# Side-chain swaps in a nanobody against a TfoX N-terminal domain-containing protein

The target was a TfoX N-terminal domain-containing protein from Alphaproteobacteria.

Target sequence: MDDAAIQDLFEGIGQVRTRRMFSGCGVFVGDACFALALRGELYLKVDAASEALFRAAGSTPFTYSRQGREVSLAFWRLPDEALDEPDAAARWGRIALDAARRAKAAKHKPARRPAGRVSAGRASRR

Starting nanobody, numbered sequentially along the chain: QVQLVETGGGLVQPGGSLKLSCAASGSTSSINYNGWYRQAPGKQRELVATMLGDSYPYSEDSVKGRFTISRDNAKNTVYLQMNSLKPEDTAVYYCNAITLGGPFTSYWGQGTQVTVSS

Modelled complex:
């Protein structure tokens, strides 16, 4: 999918930028990468807040092999309705952009861990 | 933080071969994407080849069949094997690494010069 097609698809979001990556590109608003074009398919950024919406729409994450294991990116296939409806493409794209922006906001937050008597064996192995 | 260091550039005759290396250090376990880009004098930086994980290599048409990207996960090193080199391949070659799972974060090396001349 070329740059012009991507701009057309997401025109309802406003101005998007592309960067050549893979056999396609990464798609950005500002510094937030909210979509990837991979092997002729488009994938949207997903996080915990949006995952159920993508799953209900029949979307699945992009998977790849790393060190002999199948792993998934936090990028899920564009729901098919978005290919036929410009308003749907803008809606799904904005959901993805919000997820990308949440990820950047979390990176900039100072550590908010309370003084920890938390046992070492729960959410992480630290 | 991830640091990338390219090596393997140099002067080579047309038709020759070079193998570039990009060694990554620091917090490398979250890197999903590795890429090689190049910039010739007076031109924009352009994509050459990419690898997503271990299983999705890609090369641009201008180098397809001549350049091959590969990765050694144990060494955290990405390679670009360049065969059948042409004067038009003369450029500074840059290694790129990206984390895609959380926030998008892109890292670049300092570049290594490749010069193909008779």
């Amino acid at each position: 999918m070329d740059d012009a097609a991507i701009q057309d698809l997401f025109e309802g979001i406003g101005q998007v930028r592309t960067r050549r990556m893979f056999s396609g590109c990464g798609v950005f608003v500002g510094d937030a990468c909210f979509a990837l074009a991979l092997r002729g398919e488009l994938y949207l950024k997903v996080d915990a807040a949006s995952e159920a919406l993508f799953r209900a729409a029949g979307s699945t994450p992009f998977t790849y092999s790393r060190q002999g294991r199948e792993v998934s990116l936090a990028f899920w296939r564009l729901p098919d309705e978005a290919l036929d409806e410009p308003d749907a493409a803008a809606r799904w794209g904005r959901i993805a952009l919000d997820a990308a922006r949440r990820a950047k906001a979390a990176k900039h937050k100072p550590a908010r861990r309370p003084a920890g008597r938390v046992s070492a064996g729960r959410a992480s192995r630290r | 933080q991830v640091q990338l260091v390219e090596t393997g550039g140099g002067l080579v005759q047309p038709g020759g071969s070079l193998k570039l290396s990009c060694a990554a250090s620091g917090s490398t376990s979250s890197i999903n994407y590795n890429g090689w880009y190049r910039q010739a004098p007076g031109k924009q930086r352009e994509l050459v080849a990419t690898m997503l994980g271990d299983s999705y290599p890609y090369s641009e048409d201008s180098v397809k069949g001549r350049f091959t990207i590969s990765r050694d996960n144990a060494k955290n090193t990405v390679y670009l094997q360049m065969n059948s080199l042409k004067p038009e391949d003369t450029a500074v070659y840059y290694c790129n690494a990206i984390t895609l799972g959380g926030p998008f974060t892109s890292y670049w090396g300092q570049g290594t010069q490749v010069t193909v001349s008779s």

All structures and binding effects described here came from computational prediction, not from laboratory measurement.

## Alanine in place of Asp54

With alanine in place of Asp54 in CDR2, predicted binding fell sharply. The aspartate had lain against target Arg66 and hydrogen-bonded to the backbone of Ser65 and Gln67. The mutant could not be placed reliably on the target, so its contacts were unknown, and the starting design remained the current lead.

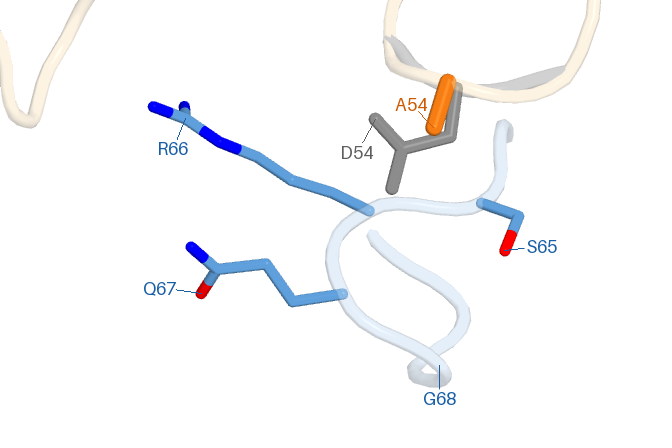
Alanine in place of Asp54, overlaid on the earlier pose near Ser65, Arg66, Gln67 and Gly68, with the old side chain gray, the new orange and the target blue. The close-ups each come from a single predicted structure, whose polar contacts are dashed; the text counts only contacts that most of the models share.

## Glutamate in place of Ser106

The predicted affinity conferred by glutamate in place of Ser106 exceeded that of the starting design. In CDR3, the serine's hydrogen bond to target Arg19 became a salt bridge, and that charge pairing probably drove the gain, although contacts elsewhere also shifted. This mutant became the current lead.

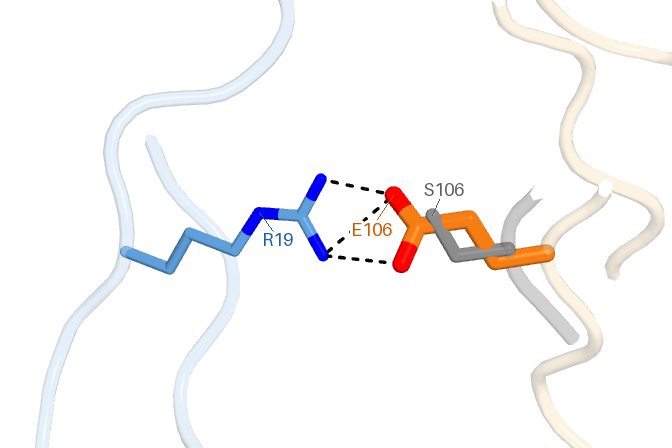
Glutamate in place of Ser106, beside target Arg19.

## Asparagine in place of Asp54

The mutant with asparagine in place of Asp54 showed poorer predicted binding. Where aspartate had met target Arg66 and bonded to the Gln67 backbone, the similarly sized amide only grazed Ser65 and Arg66. Together with the alanine result, this suggested that negative charge mattered beside the arginine.

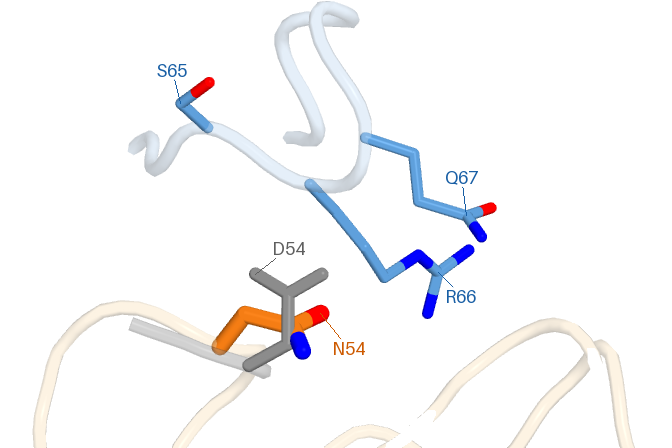
Asparagine in place of Asp54, with target Ser65, Arg66 and Gln67.

## Phenylalanine in place of Ile98

Putting phenylalanine in place of Ile98 brought a predicted loss of binding. Both CDR3 side chains rested on target Met21, so the ring found no new partner. Its bulk may have disturbed the fit, but the contacts gave no clear explanation.

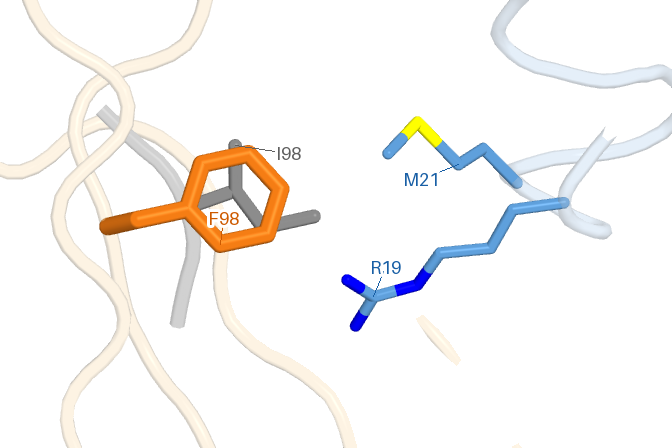
Phenylalanine in place of Ile98, near target Arg19 and Met21.

## Serine in place of Thr99

With serine in place of Thr99, computed affinity surpassed that of the current lead. Neither residue touched the target consistently, so removing the methyl group presumably acted indirectly, perhaps through the shape of CDR3. The contacts left the cause open, and the swap was carried forward.

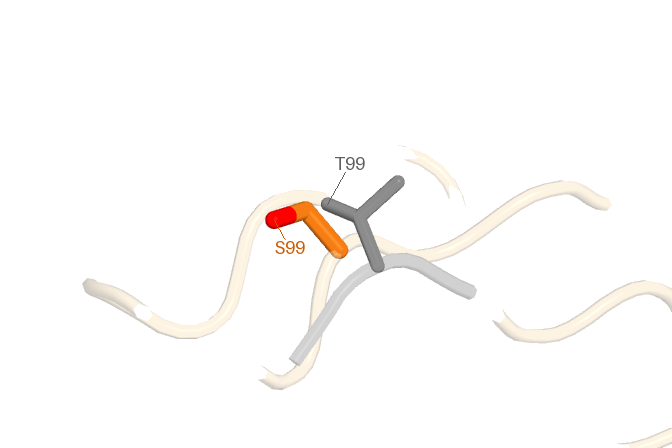
Serine in place of Thr99, with no target residue close enough to draw.

## Histidine in place of Tyr33

The mutant carrying histidine in place of Tyr33 was predicted to bind less well. This CDR1 tyrosine had covered target Met21 and Phe22; histidine kept only Phe22, adding a hydrogen bond to its backbone. A smaller, more polar ring probably suited this hydrophobic loop poorly.

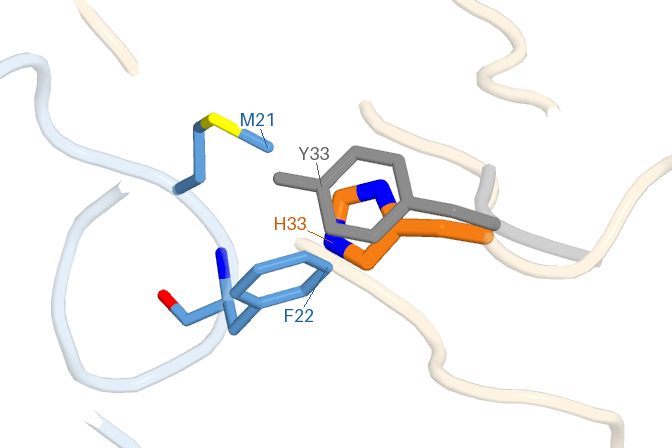
Histidine in place of Tyr33, with target Met21 and Phe22.

## Glycine in place of Tyr56

Glycine in place of Tyr56 produced a large predicted loss. The CDR2 tyrosine had hydrogen-bonded to target Arg39 and stacked against Arg39, Phe62 and Tyr64. Glycine kept no lasting contact, presumably leaving that surface uncovered and the loop more flexible.

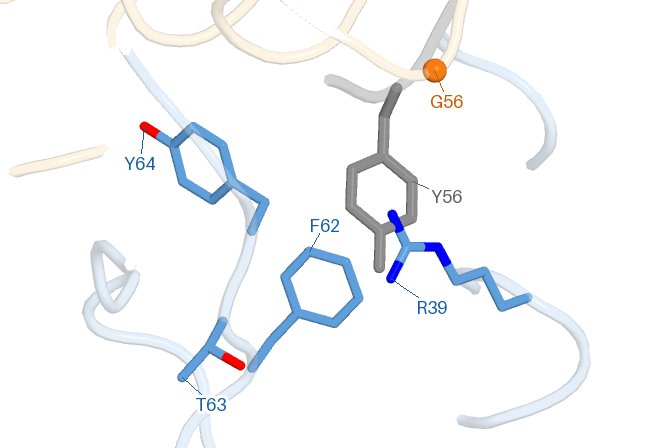
Glycine in place of Tyr56, with target Arg39, Phe62, Thr63 and Tyr64.

## Phenylalanine in place of Tyr33

The modelled affinity with phenylalanine in place of Tyr33 exceeded that of the current lead. The ring stayed on target Phe22, which binder Leu47 and Thr50 now also touched, while Leu52 left it. Like histidine, phenylalanine gave up Met21, so ring hydrophobicity seemed the likelier difference between them. This mutant became the current lead.

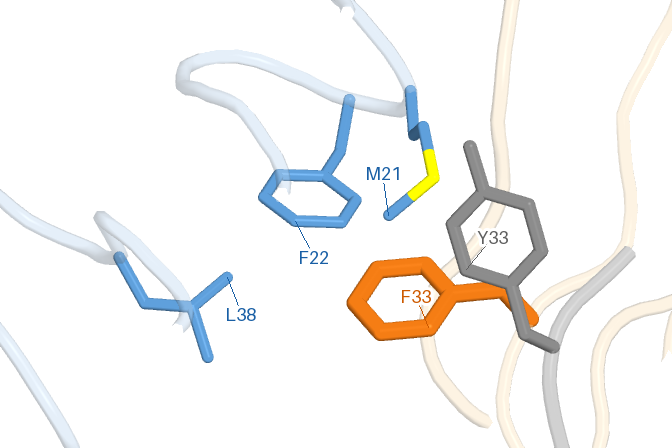
Phenylalanine in place of Tyr33, with target Met21, Phe22 and Leu38.

## Leucine in place of Ile31

The mutant with leucine in place of Ile31 showed essentially unchanged predicted binding. This CDR1 position bonded to target Arg66 through its backbone, which either side chain allowed. Isoleucine was retained.

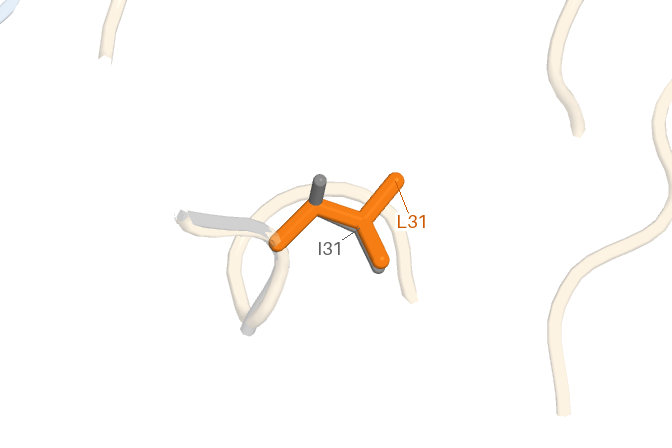
Leucine in place of Ile31, with no target residue close enough to draw.

## Glycine in place of Ser29

Putting glycine in place of Ser29 made little predicted difference. Here too CDR1 held target Arg66 by a backbone hydrogen bond, which survived removal of the side chain. The current lead kept its serine.

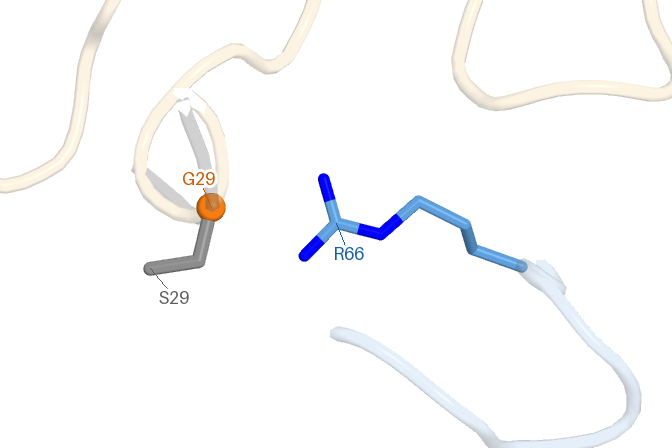
Glycine in place of Ser29, beside target Arg66.

## Aspartate in place of Glu106

The computed affinity with aspartate in place of Glu106 roughly equalled that of the current lead. The shorter acid still formed the salt bridge with target Arg19, suggesting that charge mattered more than reach. Glutamate stayed.

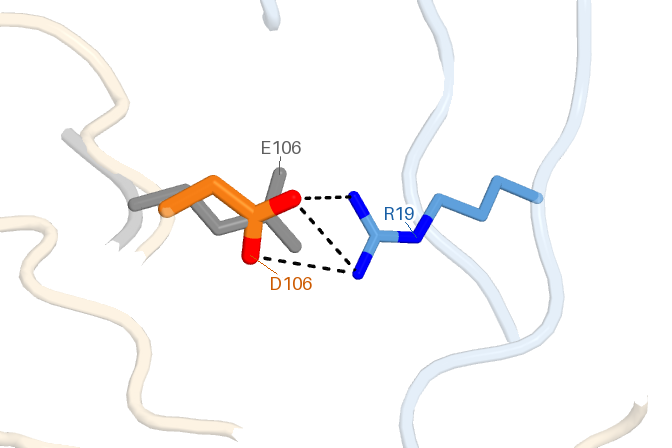
Aspartate in place of Glu106, beside target Arg19.

## Alanine in place of Glu106

The mutant with alanine in place of Glu106 showed much poorer predicted binding. The salt bridge to target Arg19 vanished, and the methyl group made no stable contact instead. Across this series, the arginine appeared to want a polar partner, preferably an acid.

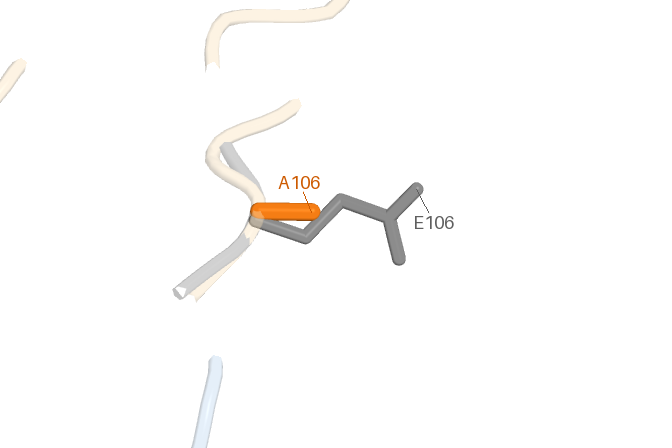
Alanine in place of Glu106, with the old binder overlaid on the new pose and no target residue close enough to draw.

## Tyrosine in place of Leu100

With tyrosine in place of Leu100 in CDR3, predicted binding dropped steeply. Leucine had nestled against target Leu73 and Phe75 while its backbone bonded to Lys45. Tyrosine kept that packing and reached Leu36, but lost the hydrogen bond. The larger ring may have displaced the loop, at a cost the extra contact could not repay.

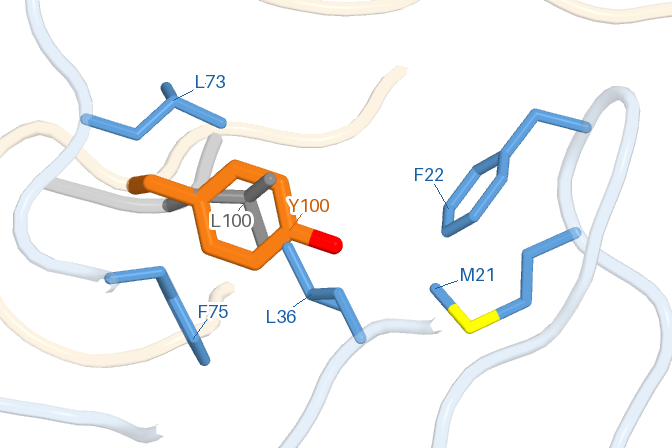
Tyrosine in place of Leu100, with target Met21, Phe22, Leu36, Leu73 and Phe75.

## Lysine in place of Phe33

The predicted affinity conferred by lysine in place of Phe33 trailed far behind the current lead's. Lysine retained the contact with target Phe22, and also touched Met21 and bonded to its backbone. Placing a charge against this hydrophobic loop probably cost more than the bond returned.

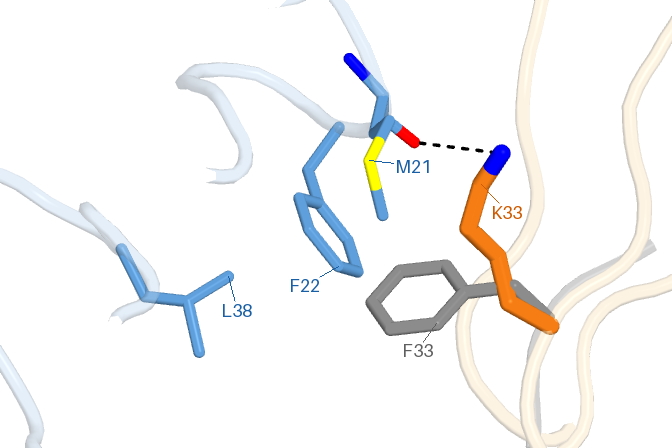
Lysine in place of Phe33, with target Met21, Phe22 and Leu38.

## Glycine in place of Tyr56, alongside Phe33

The mutant with glycine in place of Tyr56, now in the Phe33 background, showed far weaker predicted binding. Here the tyrosine had lain across target Arg39, Tyr64 and Ser65 and bonded to the Ser65 backbone. Glycine lost all of this, supporting a role for the tyrosine as an anchor in both backgrounds.

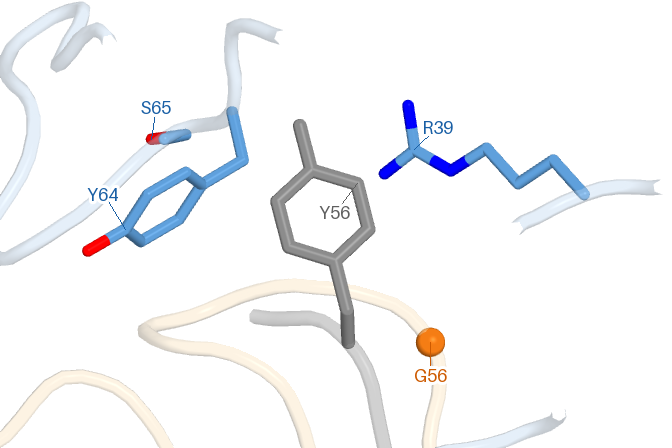
Glycine in place of Tyr56, with target Arg39, Tyr64 and Ser65.

## Isoleucine in place of Asn32

Isoleucine in place of Asn32 led to a predicted loss of binding. The CDR1 asparagine had hydrogen-bonded to target Tyr64 and touched Leu73. Isoleucine leaned on both but could not form the bond, and binder Leu100 lost its own contact with Leu73. Hydrophobic packing apparently did not substitute for the polar link.

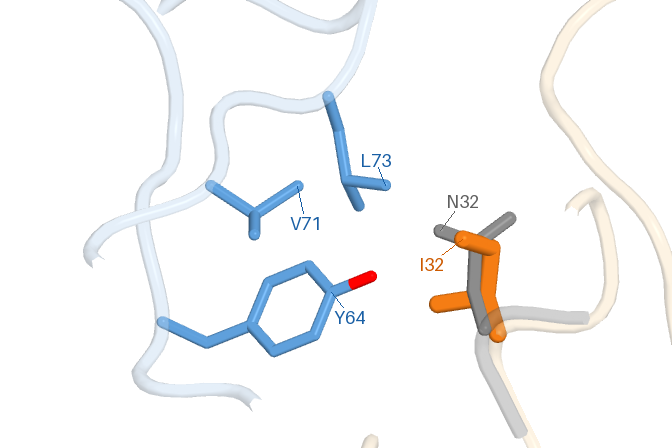
Isoleucine in place of Asn32, with target Tyr64, Val71 and Leu73.

## Methionine in place of Thr50

The modelled affinity with methionine in place of Thr50 about matched that of the current lead. The longer CDR2 side chain kept target Phe22 and reached Met21, while binder Ser29 lost its backbone bond to Arg66. The added packing brought no evident net benefit, and threonine stayed.

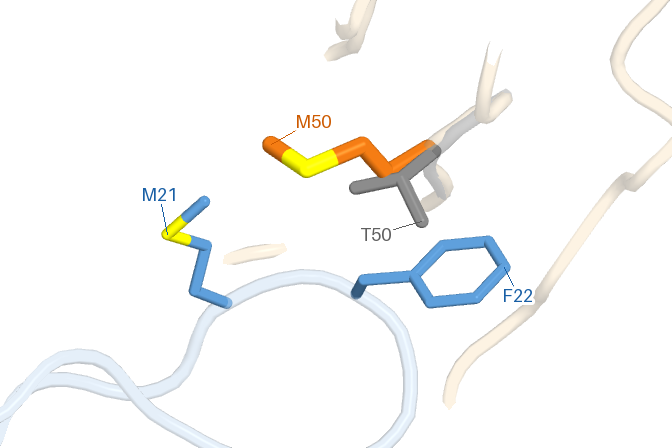
Methionine in place of Thr50, with target Met21 and Phe22.

## What the predictions favored

The best design overall carried glutamate in place of Ser106, serine in place of Thr99 and phenylalanine in place of Tyr33. It was predicted to bind far better than the starting nanobody, with a confidently modelled interface.

Final sequence: QVQLVETGGGLVQPGGSLKLSCAASGSTSSINFNGWYRQAPGKQRELVATMLGDSYPYSEDSVKGRFTISRDNAKNTVYLQMNSLKPEDTAVYYCNAISLGGPFTEYWGQGTQVTVSS

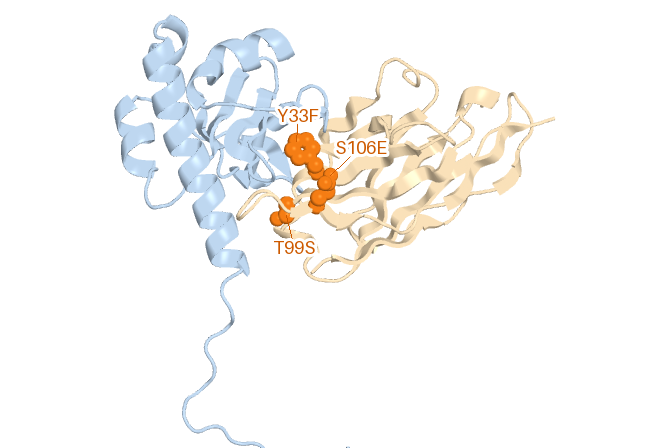
The final complex, with the target pale blue, the binder pale orange and side chains that differ from the start as orange spheres.

The predictions favored acids at binder positions 106 and 54, facing target Arg19 and Arg66, and a nonpolar aromatic ring at 33 against target Phe22. They also favored binder Tyr56 across target Arg39, Tyr64 and Ser65, and Asn32 bonded to target Tyr64. In CDR3, they preferred aliphatic Ile98 and Leu100, on target Met21 and the Leu73–Phe75 patch respectively, and serine at 99.

Binder positions 29, 31 and 50 tolerated the swaps tried. Binder Tyr58 and Glu60 at target Arg20, Pro103 against the target helix and Phe104 on target Met21, Phe28 and Cys33 also formed part of the interface, but were never varied.

The changes to avoid, by these predictions, were neutralizing the acid at 54 or 106, removing the ring at 56, putting histidine or lysine at 33, giving up the hydrogen bond at 32, and fitting aromatic rings into 98 or 100.